# Shaping a minibinder for a bacterial DUF4304 domain-containing protein

A loop tyrosine stands at one edge of the binding site on this bacterial DUF4304 domain-containing protein, beside strands that mix small polar side chains with hydrophobic ones. The binder is a helical protein of 71 residues. All structures and outcomes here come from a model's predictions, and none was measured in a laboratory.

Target sequence: MNSLLEKIHAEYKVLYENGFKDAAFENNGSLFSSVNCINQKTGFIFNFTVEKGMLSISLSTEDILTDKSINKYDKYFDVFYLVKLLNPSINFNEITPSIYSSFIHDNFNKLLLLFDKKNICKTIKEVNEISKKYNKLRWK

Starting binder: MTDEEGEREAQELQRRLRAAQREPDPEEKRRQLAQIREEAIRLLRAVRKEGLRMIVLAMLVPVSRLEASVD

The binder's third helix lies across the strands, running from target Q40 past I38, I45 and N47 to that tyrosine, Y76. Its second helix meets target L65, T66 and K68. Each variant is compared with the template, the best design so far. Substitutions always refer to the binder.

## R65E

Predicted binding is reduced with R65E. The arginine, in helix 3, hydrogen-bonds to target S58 and rests against Y76. With glutamate, the model cannot place the binder reliably, perhaps because a shorter, acidic side chain cannot serve as the donor.

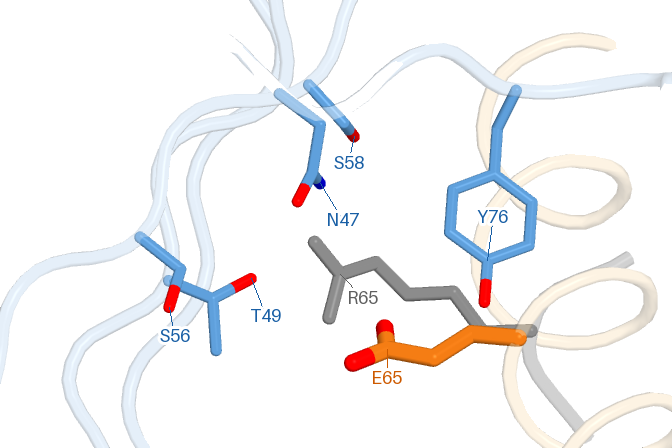
R65E near target N47, S58 and Y76, with the old side chain gray, the new one orange and target residues blue. The close-ups each come from a single predicted structure, whose polar contacts are dashed; only those that persist from model to model count as bonds in the text.

## G51A + R53L

This pair is inferior by the score, and its pose is uncertain. In helix 3, G51 only grazes target Q40, while R53 forms a salt bridge with target E62. Leucine cannot keep that bridge, a plausible cost, although neither substitution is tested alone.

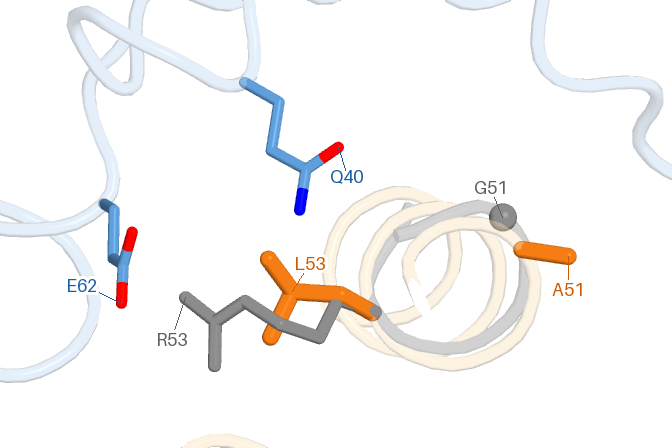
G51A + R53L with target Q40 and E62.

## E38R + A58E

The model finds this variant less likely to bind, with no dependable pose. Arginine puts a positive charge where helix 2 paired with target K68. Glutamate adds bulk and charge where alanine in helix 3 sat against target N36. Either could be responsible.

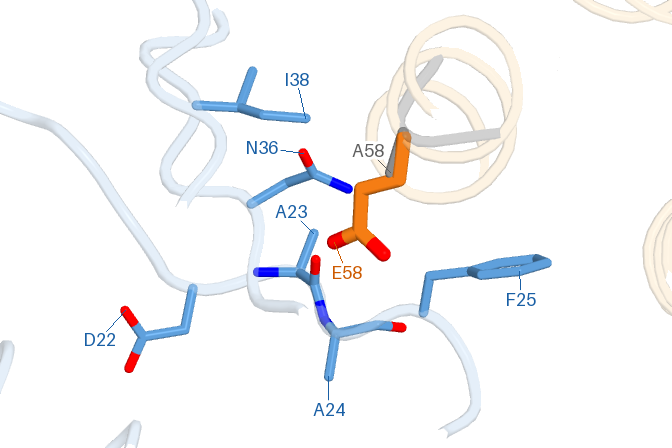
A58E, overlaid on the template's pose, near target A23, N36 and I38.

## E38Y + G51Y

Predicted binding is essentially unchanged. Neither tyrosine holds a steady contact, and the salt bridge to target K68 disappears, suggesting that it is dispensable.

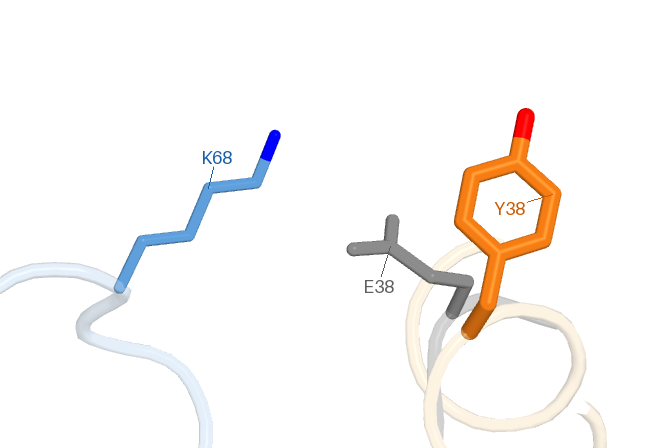
E38Y beside target K68.

## R65K

R65K is predicted to boost binding greatly and becomes the template. Lysine keeps the hydrogen bond to target S58 and the contact with Y76, and adds a hydrogen bond to N47. Its compact amino group may fit between these polar residues better than arginine's broad tip.

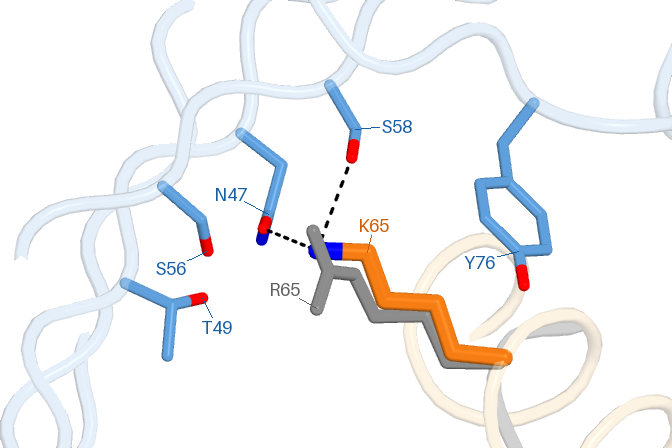
R65K among target N47, T49, S58 and Y76.

## M54V + I55A

Predicted affinity is lower. At position 54 in helix 3, valine keeps methionine's contacts with target A23 and Q40 but trades K21 for I38. Position 55 makes no steady contact either way. Binder E50 loses its backbone hydrogen bond to target Q40 and binder A58 leaves target N36, so the helix may sit differently.

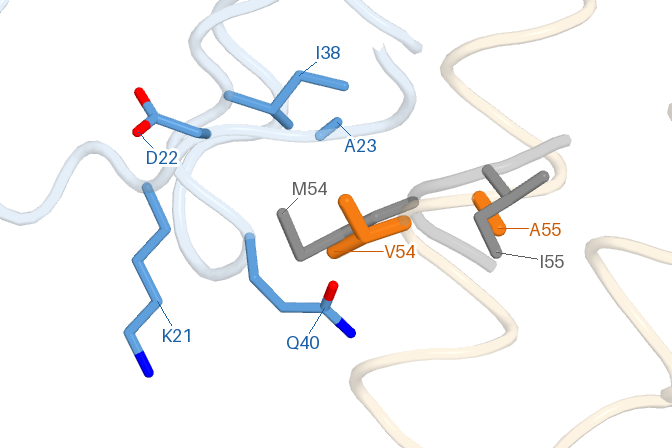
M54V + I55A near target K21, A23, I38 and Q40.

## E67Q

E67Q is far inferior by the score. Both side chains merely brush target K72 from helix 3, so the contacts do not explain the drop. Longer-range attraction to that lysine may matter.

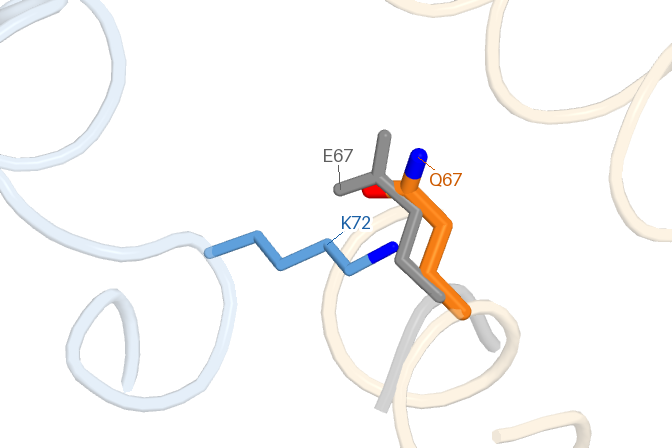
E67Q beside target K72.

## Q21D + A58S

Predicted binding is improved, and both substitutions enter the template. In helix 1, Q21 had no steady partner, whereas aspartate hydrogen-bonds to N27 and S30 in a target loop. Binder S58 stays against target N36 and adds a backbone hydrogen bond there. The gain comes despite a lost salt bridge between binder R18 and target E26, and cannot be assigned to either substitution alone.

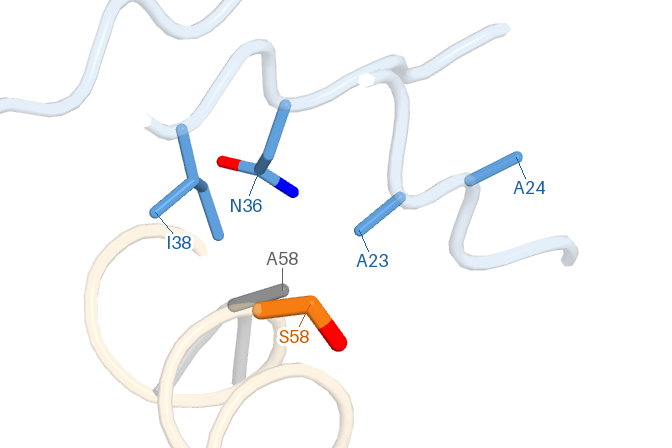
A58S near target A23, N36 and I38.

## E50H + V61Y

Predicted affinity is much lower. In helix 3, histidine touches target Q40 as glutamate did. V61 lay against target N47 and L65; tyrosine leaves L65, reaches S60 and Y76, and hydrogen-bonds to target S58. Binder K65 loses its own bond to that serine, suggesting competition.

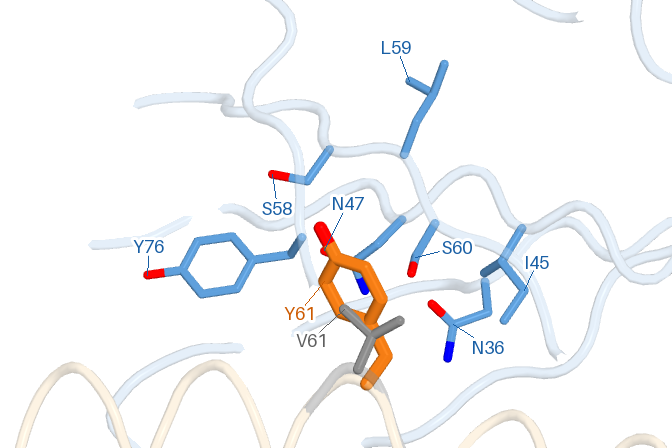
V61Y among target N47, S58, S60 and Y76.

## S58E + K65T

This variant is far less likely to bind, by the model, and its placement is unreliable. Glutamate may crowd target N36, and threonine is probably too short to reproduce lysine's bonds to target N47 and S58. Their effects cannot be separated.

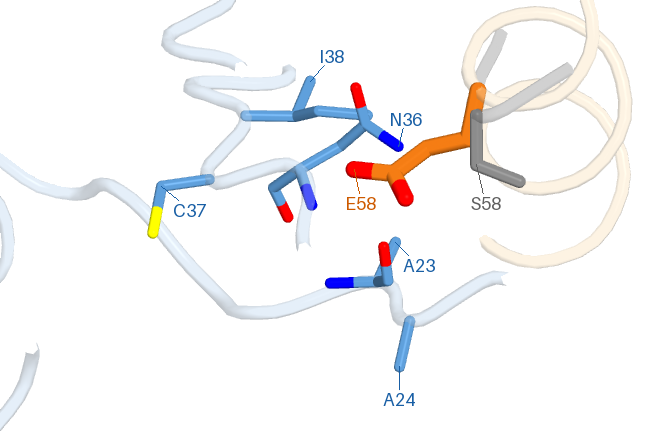
S58E, overlaid on the template's pose, near target A23, N36 and I38.

## L44I

L44I is predicted to diminish binding. Leucine in helix 2 presses against target E62, whereas isoleucine only skims E62 and T66. Binder M54 also loses target K21 and A23, and binder L57 loses I38. Branching near the backbone may disturb how the helices sit together.

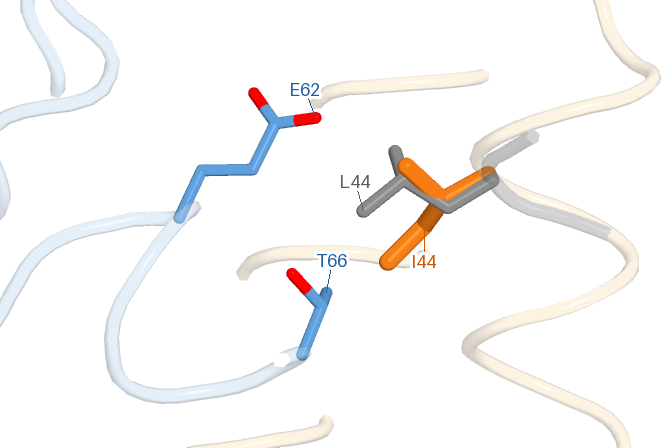
L44I with target E62 and T66.

## L66M + A68E

Predicted binding is sharply reduced. Late in helix 3, methionine loosens leucine's contact with target L31. Glutamate lies against target Y73 and hydrogen-bonds to Y76, both scarcely reached by alanine, but binder K65 loses its bond to target S58. The new acid might draw the lysine away, or the looser hydrophobic contact might be the cause.

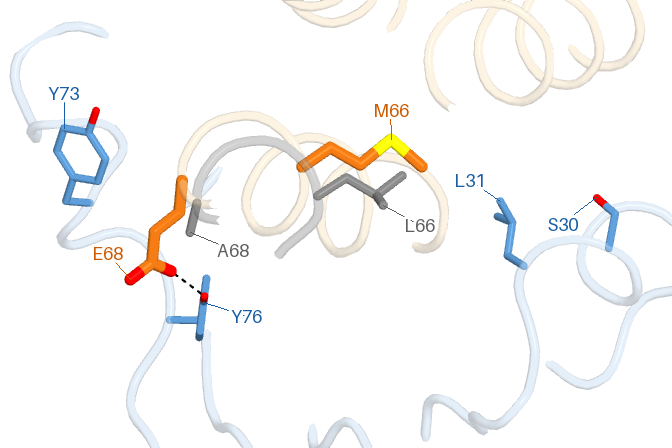
L66M + A68E near target L31, Y73 and Y76.

## V61Y

On its own, V61Y is far inferior by the score. Tyrosine hydrogen-bonds to target T49 and, through a backbone bond, to Y76, but gives up target L65. Binder K65 gains a salt bridge with target E51 while losing both N47 and S58. The ring apparently displaces better interactions, and could account for the earlier E50H + V61Y result.

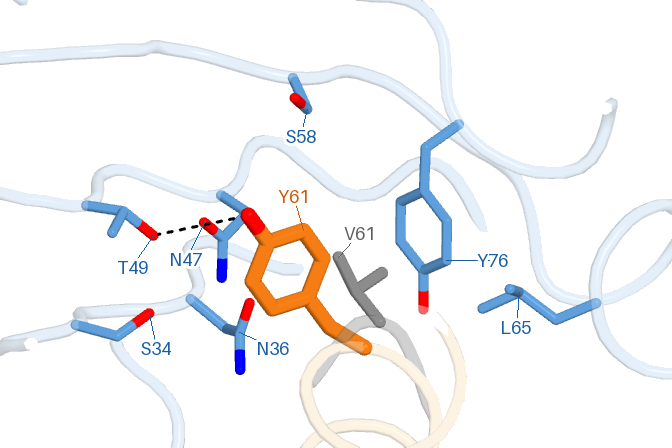
V61Y among target N47, T49, L65 and Y76.

## A68K

Predicted affinity is higher with A68K, which is carried forward. Lysine lies against target Y73 and Y76, where alanine hardly made contact, and binder V61 now meets Y76 too. A long, flexible, positive side chain is a natural partner for aromatic rings.

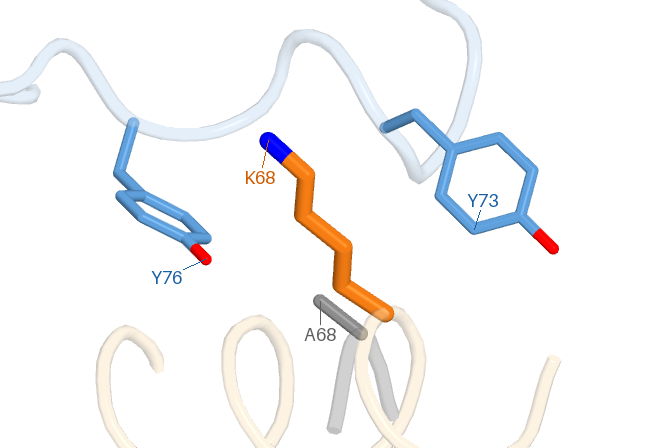
A68K with target Y73 and Y76.

## Q14M

Q14M is about level with the template by the score and is not kept. Both side chains reach from helix 1 to target F25, so extra hydrophobicity seems to offer little here.

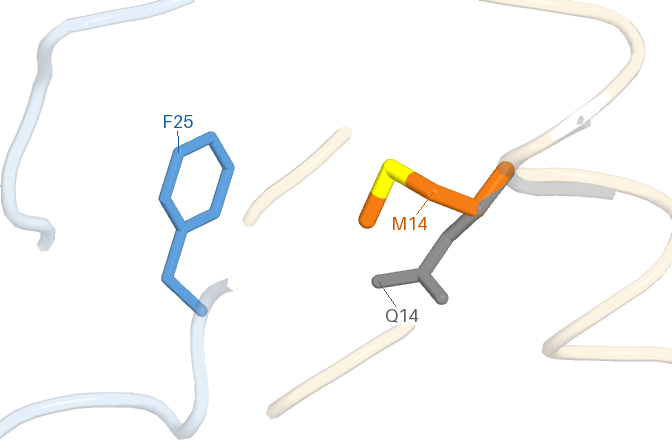
Q14M beside target F25.

## E38R + E67N

This pair is predicted to diminish binding greatly and yields no trustworthy pose. One lost acid paired with target K68, and the other lay near target K72. The result agrees with E67Q, although E38R may contribute.

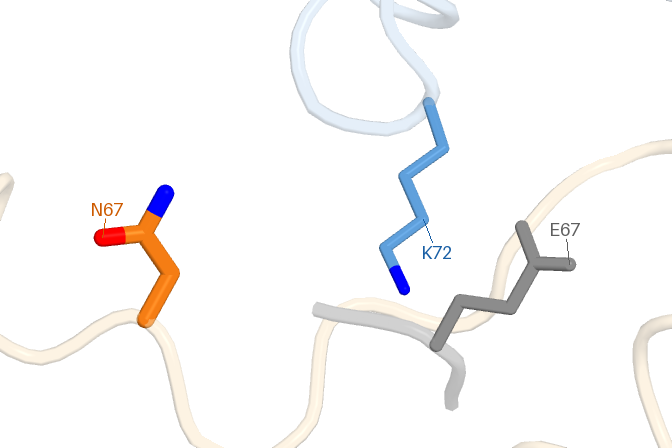
E67N, overlaid on the template's pose, beside target K72.

## R37Y + S64M

Predicted binding is reduced. In helix 2, tyrosine removes a like-charge approach to target K75 and touches K72, but forfeits arginine's hydrogen bond to the backbone of target L65. In helix 3, methionine extends serine's contact with target Y76 to K72 and K75. Meanwhile, binder I41 leaves target T66, and binder E50 loses its bonds to target K21 and Q40. These losses may outweigh the added packing.

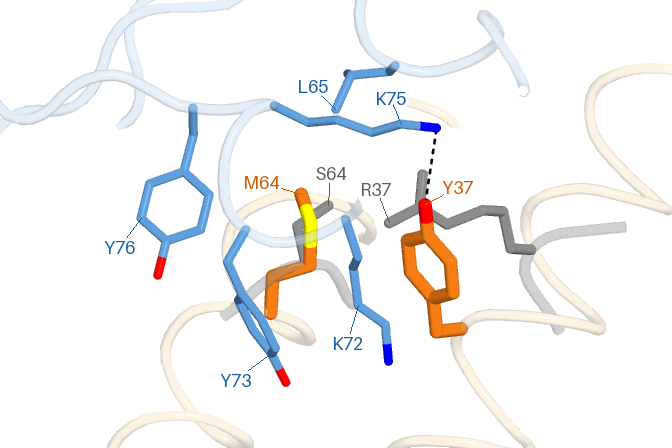
R37Y + S64M near target L65, K72, K75 and Y76.

## L52I + M54A

By the model, this variant is more likely to bind, and it becomes the template. Position 52 in helix 3 has no steady target contact before or after. Alanine largely gives up methionine's packing against target K21, A23, I38 and Q40, yet binder L57 gains Q40 and I45, and binder D21 gains G29. Less bulk may let the helix settle. Valine fared worse at 54, however, and each came with another substitution, so no simple size rule follows.

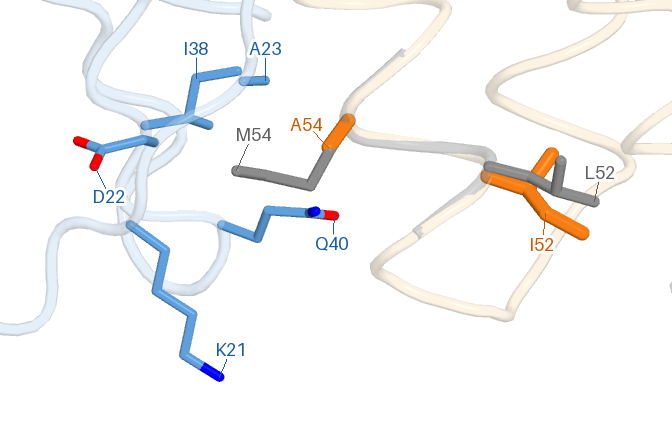
L52I + M54A near target K21, A23, I38 and Q40.

## K68W

K68W is inferior by the score. Tryptophan touches target Y73 just as lysine does. Binder K65 gains hydrogen bonds to target T49 and S58, but binder R18, L57 and M59 lose contacts with target E26, Q40 and F25, respectively. The rigid ring may shift the binder, or the missing charge may matter.

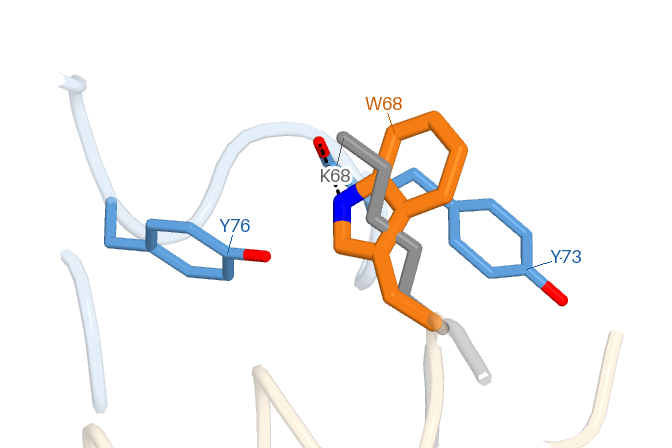
K68W with target Y73 and Y76.

## The resulting design

The best design carries Q21D + L52I + M54A + A58S + R65K + A68K. It is far superior to the start by the score, and the model is confident about its interface.

Final binder: MTDEEGEREAQELQRRLRAADREPDPEEKRRQLAQIREEAIRLLRAVRKEGIRAIVLSMLVPVSKLEKSVD

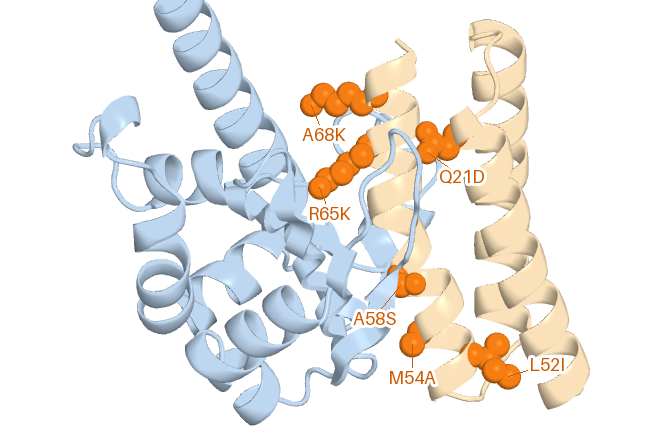
The final complex, with the target pale blue, the binder pale orange and side chains that differ from the start as orange spheres.

## What the predictions favor

The clearest preferences lie around target Y76. The predictions favor lysine at binder position 65, bonding to target N47, a compact valine at 61, and lysine at 68 against target Y73. They also favor keeping leucine at 44 and glutamate at 67.

Aspartate at 21, facing the target's N27–L31 loop, and small residues at 54 and 58 are supported only in combination. The modelled interface also rests on binder L57 against target I38 and I45, binder L17, M59, P62 and L66 around target F25 and L31, and salt bridges from binder E50 and R53 to target K21 and E62.

The predictions argue against tyrosine at 61, glutamate at 65 and tryptophan at 68, and, from paired substitutions only, against arginine at 38 and glutamate at 58. A new contact is worth judging by what it displaces along the rest of the interface.